# Substitutions in a minibinder against a Roseateles RelE/ParE family toxin

The binder covers a largely helical surface of a type II toxin-antitoxin system RelE/ParE family toxin from Roseateles. Aromatic and small nonpolar side chains lie along one target helix, with charged residues beside them and on a neighbouring strand, loop and helix. The binder, an 88-residue minibinder, meets this surface with its fourth and fifth helices and the loop between them.

Target sequence: MAAPVYVVEGFRRWMRKQPLRELDLCRAVAEMTRGLVDADLGSGLVKKRIGRSGAGKRSGYRVLVARRNEGPWFFVEGYAKNQQGNVEGAELRAFQRYGLALMTMSSPELLAAVGQGKLKEVNCDEETEVSAGQANPARGAAVA

Starting binder sequence: QDIFEKIISFKEFLSAPPETIEKILKKRKKLTPDERKFIRLRERGKEFLKAFISFLPGGPISKEIVEEMIDELLEEAEEILKRIREQE

Predicted structure:
Amino acid sequence: MAAPVYVVEGFRRWMRKQPLRELDLCRAVAEMTRGLVDADLGSGLVKKRIGRSGAGKRSGYRVLVARRNEGPWFFVEGYAKNQQGNVEGAELRAFQRYGLALMTMSSPELLAAVGQGKLKEVNCDEETEVSAGQANPARGAAVA
Amino acid sequence: QDIFEKIISFKEFLSAPPETIEKILKKRKKLTPDERKFIRLRERGKEFLKAFISFLPGGPISKEIVEEMIDELLEEAEEILKRIREQE
Repeated sequence: MAAPVYVVEGFRRWMRKQPLRELDLCRAVAEMTRGLVDADLGSGLVKKRIGRSGAGKRSGYRVLVARRNEGPWFFVEGYAKNQQGNVEGAELRAFQRYGLALMTMSSPELLAAVGQGKLKEVNCDEETEVSAGQANPARGAAVA
Repeated sequence: QDIFEKIISFKEFLSAPPETIEKILKKRKKLTPDERKFIRLRERGKEFLKAFISFLPGGPISKEIVEEMIDELLEEAEEILKRIREQE
């Protein structure tokens, strides 16, 4: 019963140029679900550090993520630690507005946005990722 | 008044009118903090417009939200540019 995870088009373009994988985003979501964020930027926007493939946490990246209540997670921006300082001022307020717009989308609007390529859904279902790859009758009824 | 006219004006401002901005765009390696902030704000402004415009027709983003975003980004950009010019 994990909340959906989305990445916006700009984040996806940035991410393709990095050695980051969707699994790294899923790990960050699990940590944020437990309250482990690096900064609460207000209006549902948080800053979170993520590592490259789990190696070297200190050499990782920063992401801005929007979420409200029990709603979906939206990755809206990413950058390497050495590329940019803190997000503040008008840039921060613009990310907050962008996140708010995303967080107010209905389920049909989200589905349409995914179909149009404006968003991409990330599959972070941890319970089935490894089990699906290990589905073996001898080990019992793992998910097919 | 027209949201499209405001978008066009914003894009023209971000293109930066004076030689100072052209020099900043050419020397990215040794930029001051304010110069880096201006370059980032300019690139972000373009990305925000693309994202917000894609949601305007029937989406959750009103034209008032886009106008407010533009106004705030312009104000900060002008403040940064003023500081850069004063540092010359």

All structures and binding effects here are computed, not measured in a laboratory. Each step alters the parent, meaning the best design so far, and is compared with it.

## 1. Ile65Glu

Upon Ile65Glu, the complex is predicted to form about as readily. Ile65, in binder helix 5, rests against target Arg97, whereas glutamate only grazes it and forms no salt bridge despite its complementary charge. The starting design remains the parent.

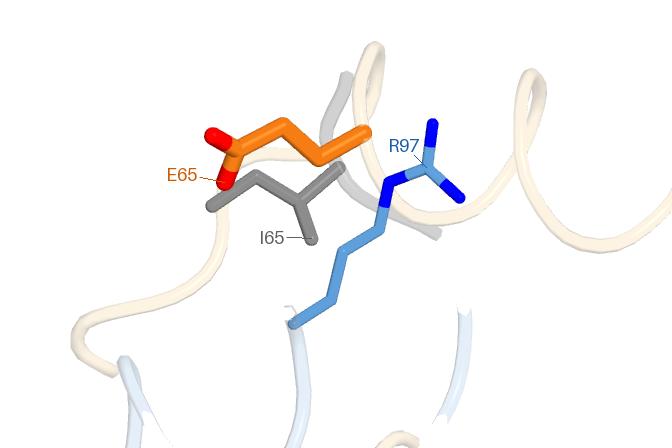
Ile65Glu beside target Arg97, with the old side chain gray, the new one orange and the target's residues blue. Dashes in these pictures mark polar contacts in a single prediction; a bond that most other predictions lack is treated as absent in the text.

## 2. Glu72Tyr

For predicted binding, Glu72Tyr is very harmful. Glu72 in helix 5 forms salt bridges with target Arg93 and Arg97, which neutral tyrosine cannot replace. That loss is a plausible cause, but the variant cannot be placed reliably on the target. It is discarded.

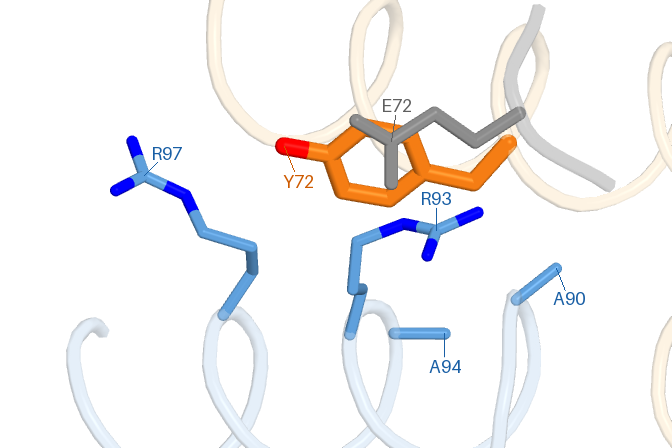
Glu72Tyr with target Ala90, Arg93, Ala94 and Arg97.

## 3. Ser54Glu

The model estimates that Ser54Glu leaves binding essentially unchanged. Either residue at this helix 4 position touches target Lys118 and hydrogen-bonds to it through the backbone. The new charge lies near target Glu9, apparently at little cost. The parent stays.

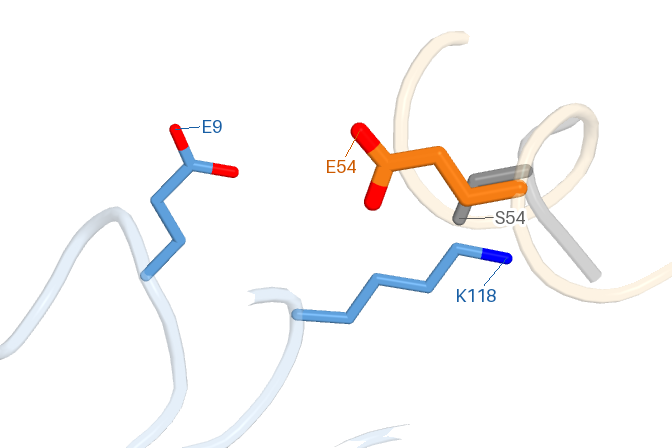
Ser54Glu with target Glu9 and Lys118.

## 4. Leu41His

Leu41His is predicted to make the design bind far better. Leu41 in helix 4 scarcely reaches target Glu91, while histidine lies against it and forms a hydrogen bond. A polar ring probably suits this carboxylate better than a hydrocarbon does. Binder Arg40 and Arg44 also gain hydrogen bonds to the backbone of target Gln83 and Gly85, respectively. His41 is carried forward.

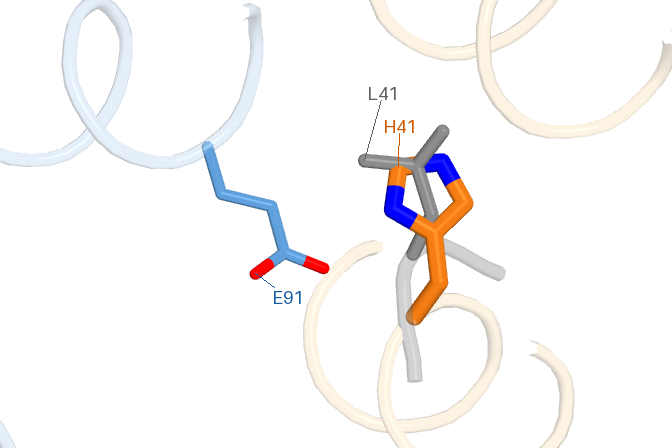
Leu41His with target Glu91.

## 5. Arg44Ala and Phe52Ile

According to the model, Arg44Ala with Phe52Ile likely diminishes binding greatly. In the parent's helix 4, Arg44 forms salt bridges with target Glu77 and Glu91, and Phe52 meets target Tyr98. The variant has no dependable bound structure. Losing the charge, the aromatic ring or both could be responsible, and neither substitution is kept.

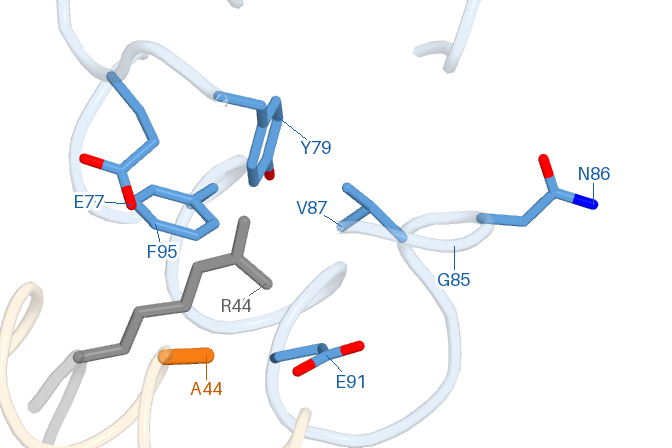
Arg44Ala with target residues including Glu77, Gly85, Glu91 and Phe95.

## 6. Ala51Phe

For the Ala51Phe variant, computed binding strength shrinks sharply. Ala51 in helix 4 sits against target Tyr98, and phenylalanine reaches Leu102 as well. However, binder Phe55 loses its contact with Tyr98, and binder Lys37 its salt bridge with target Glu88. The added bulk may disturb a close fit. Alanine stays.

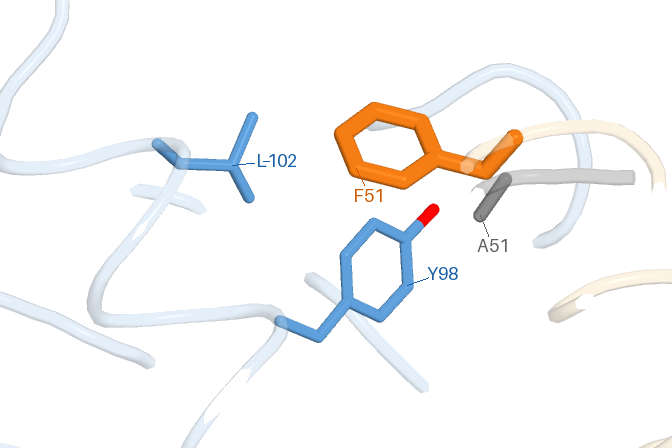
Ala51Phe with target Tyr98 and Leu102.

## 7. Glu68Lys

Upon Glu68Lys, the modelled complex forms much less readily. Glu68 in helix 5 only brushes target Arg97, but lysine lies against it, bringing positive charges together. Repulsion is the likely cause, which suggests that charge matters even at a marginal contact. The parent is retained.

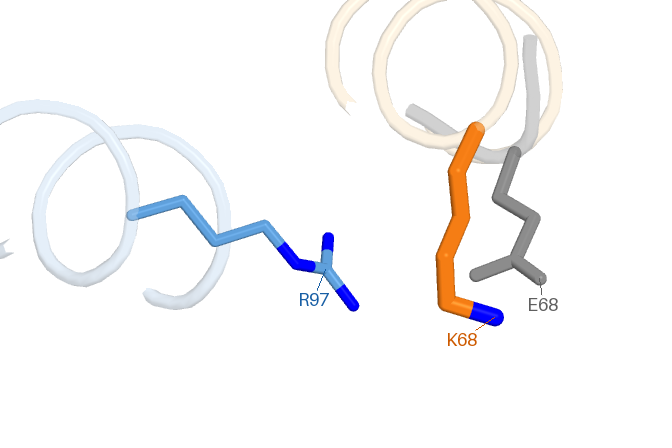
Glu68Lys with target Arg97.

## 8. Phe48Leu and Phe55Ala

For modelled binding, Phe48Leu with Phe55Ala is strongly detrimental. Both lie in helix 4. Leu48 keeps contact with target Glu91 and Phe95 but loses Ala94. Phe55 covers target Tyr98, Ala101 and Leu102, whereas alanine merely skims Tyr98 and Lys118. Binder His41 also loses its hydrogen bond to Glu91. This step alone cannot divide the cost between the substitutions, and the pair is dropped.

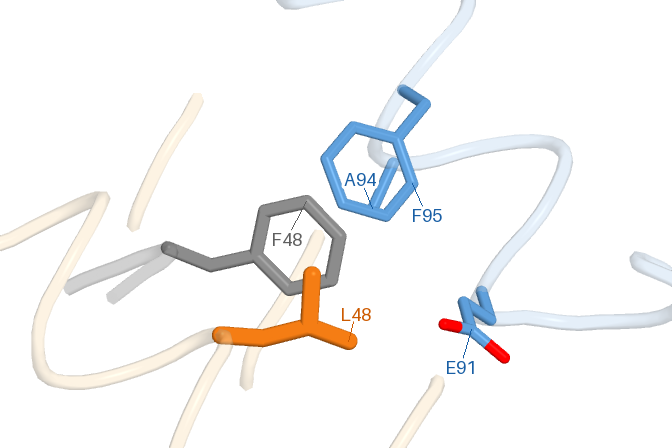
Phe48Leu with target Glu91, Ala94 and Phe95.

## 9. Lys50Arg

The model estimates that Lys50Arg diminishes binding. Lys50 in helix 4 is already near target Arg13, and arginine comes into direct contact with it, possibly increasing repulsion. Binder Arg40 and Arg44 also lose hydrogen bonds to the target backbone. Lysine is retained.

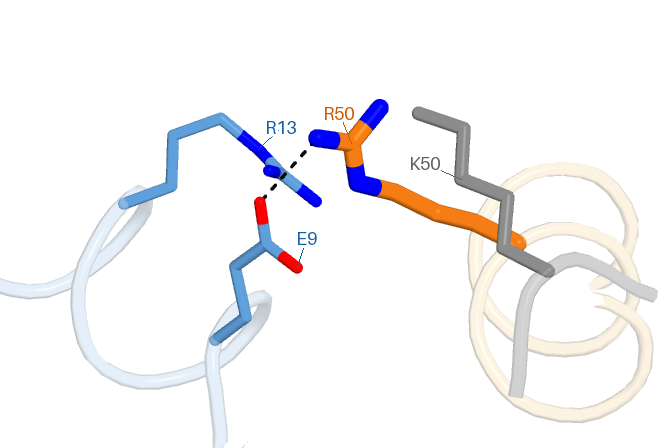
Lys50Arg with target Glu9 and Arg13.

## 10. Glu68Asp and Leu73Glu

Glu68Asp with Leu73Glu is expected to make the design bind far worse. In the parent's helix 5, Glu68 lightly touches target Arg97, and Leu73 rests on target Ala90 and Glu91. A new carboxylate near Glu91 could be repelled, but the variant's placement is uncertain and neither substitution is tested alone. Both are discarded.

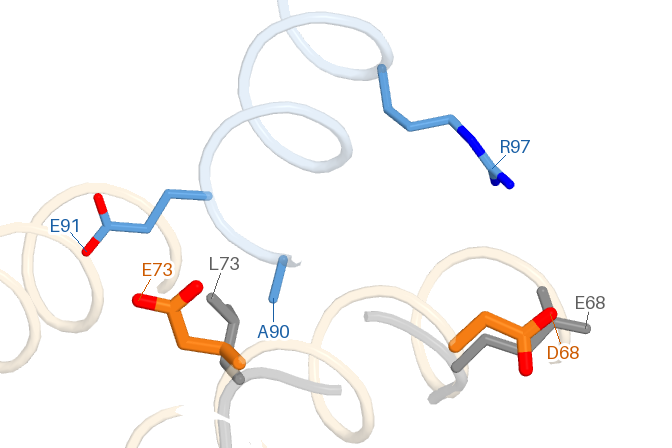
Leu73Glu and Glu68Asp, laid onto the parent's pose, with target Ala90, Glu91 and Arg97.

## 11. Leu73Tyr

By the model's account, Leu73Tyr likely weakens binding severely. Tyrosine preserves leucine's contact with target Ala90 but not with Glu91, and binder His41 loses its hold on Glu91 too. The larger ring may fit poorly here and unsettle its neighbours. Leucine stays.

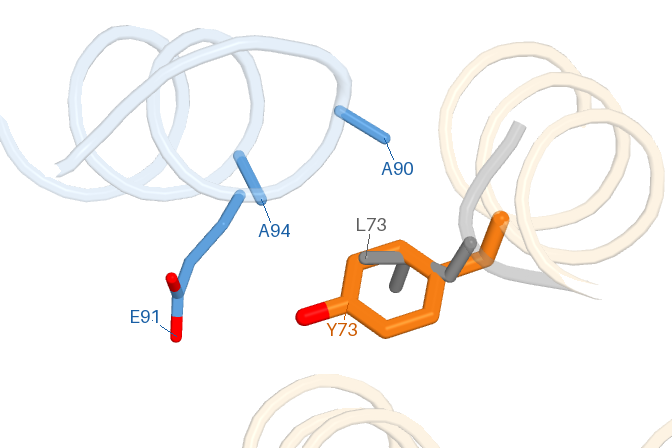
Leu73Tyr with target Ala90, Glu91 and Ala94.

## 12. Lys37Glu and Phe52Glu

For the variant with Lys37Glu and Phe52Glu, predicted binding strength falls steeply. Within helix 4, the former reverses a charge paired with target Glu88, and the latter swaps the ring against target Tyr98 for a carboxylate. Either could be damaging, and no trustworthy complex emerges to show how. The parent is unchanged.

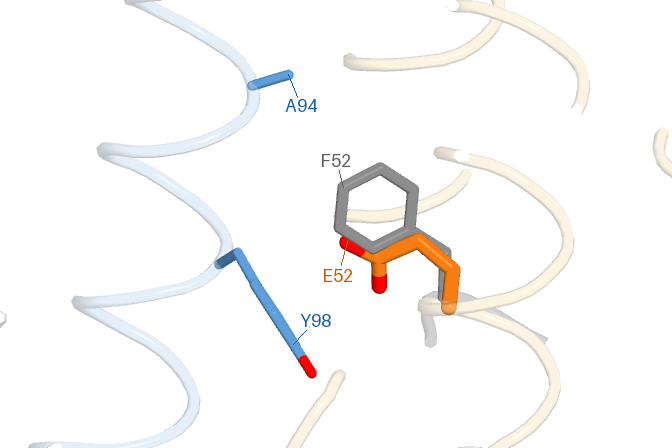
Phe52Glu with target Ala94 and Tyr98.

## 13. Glu72Ala and Glu76Arg

Upon Glu72Ala and Glu76Arg, the complex is predicted to form far less readily. In helix 5, Glu72 pairs with target Arg93, and Glu76 hydrogen-bonds to the backbone of target Ala90. That alanine begins a helix, where exposed amides generally favor an acidic partner. Both interactions are probably lost, although the variant's binding mode is unresolved. Neither substitution is kept.

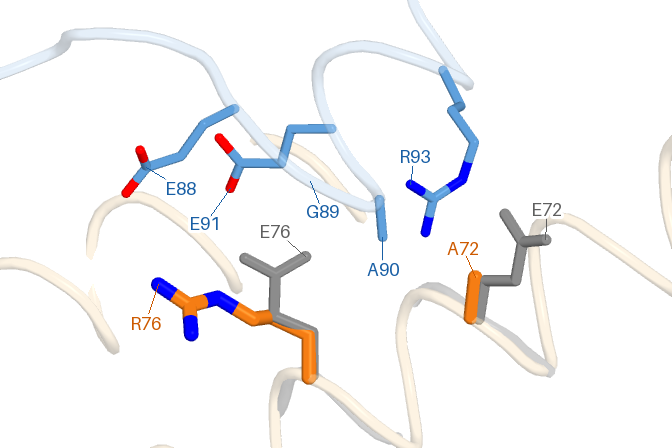
Glu76Arg and Glu72Ala, laid onto the parent's pose, with target residues including Glu88, Ala90 and Arg93.

## 14. Phe48Leu

For predicted binding, Phe48Leu alone is beneficial. Leucine keeps phenylalanine's contacts with target Ala94 and Phe95 but no longer presses on Glu91, while binder Phe52 gains contact with target Arg97. The smaller side chain may fit this nonpolar patch more comfortably. Because step 8 uses the same parent, its loss now points to Phe55Ala, at least alongside Leu48. Leu48 is carried forward.

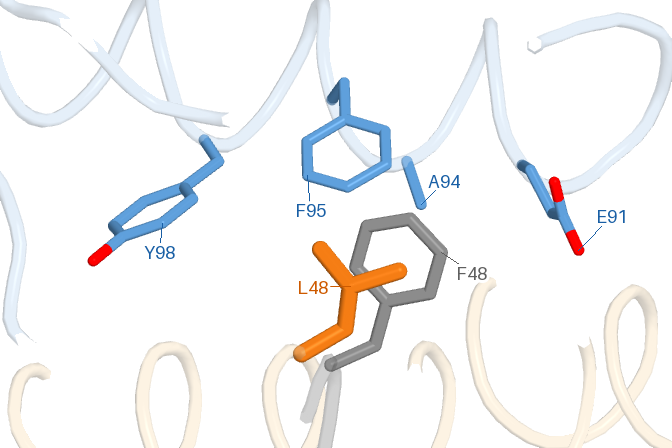
Phe48Leu with target Glu91, Ala94, Phe95 and Tyr98.

## 15. Pro60Lys and Ile65Glu

The model estimates that Pro60Lys with Ile65Glu boosts binding. Pro60, in the binder's loop, touches target Ala101. Lysine instead forms a salt bridge with target Glu109, lies against Met105 and hydrogen-bonds to the Thr104 backbone, while its own backbone bonds to Arg97. Glu65 turns isoleucine's faint contact with target Arg97 into a salt bridge, as binder Glu68 loses its own.

Ile65Glu alone is neutral in step 1, which hints at a role for Lys60, but the parents differ and the credit belongs to the pair. Both are carried forward.

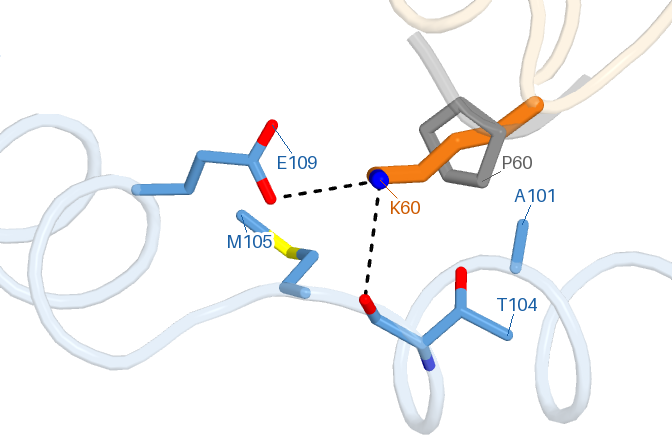
Pro60Lys with target Ala101, Thr104, Met105 and Glu109.

## 16. Glu43Arg

With Glu43Arg, the design is predicted to bind about as well as before. Glu43 in helix 4 has no persistent target contact. Arginine gains a salt bridge with target Glu77, but binder Arg40 loses its bridge to the same residue, so the changes may cancel. The parent stays.

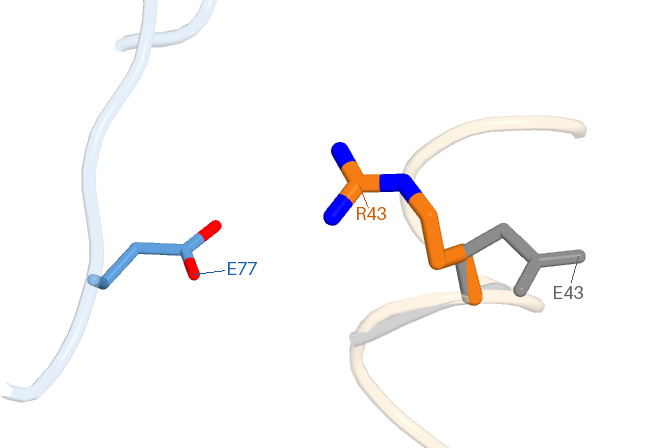
Glu43Arg with target Glu77.

## Final design

The best design carries Leu41His, Phe48Leu, Pro60Lys and Ile65Glu. It is predicted to bind far better than the starting design, and its interface is modelled with confidence.

Final binder sequence: QDIFEKIISFKEFLSAPPETIEKILKKRKKLTPDERKFIRHRERGKELLKAFISFLPGGKISKEEVEEMIDELLEEAEEILKRIREQE

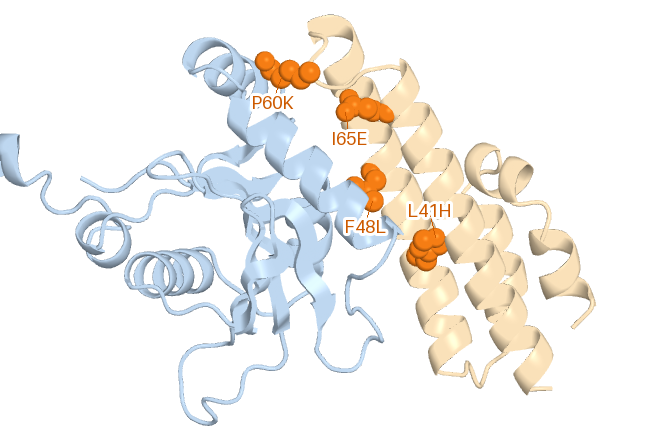
The whole final complex, with the target pale blue, the binder pale orange and side chains that differ from the start as orange spheres.

## What this target wants from a binder

The predictions favor a nonpolar centre of carefully sized side chains. Binder Leu48 meets target Ala94 and Phe95, while a small Ala51 and aromatic Phe52 and Phe55 surround target Tyr98. Binder Leu73 covers target Ala90 and Glu91.

Around this centre, they favor complementary polar groups. Binder His41 hydrogen-bonds to target Glu91, and basic residues at binder positions 37, 40, 44 and 60 face the target's Glu77, Glu88, Glu91 and Glu109. Glutamates at binder positions 65, 72 and 76 engage target Arg97, Arg93 and the Ala90 backbone, respectively. Several of these preferences rest only on modelled contacts or paired substitutions.

The predictions disfavor bulky rings at binder positions 51 and 73, truncation of Phe55, loss of the acid at 72, lysine at 68 and arginine at 50. A new salt bridge that merely replaces an existing one appears to add little.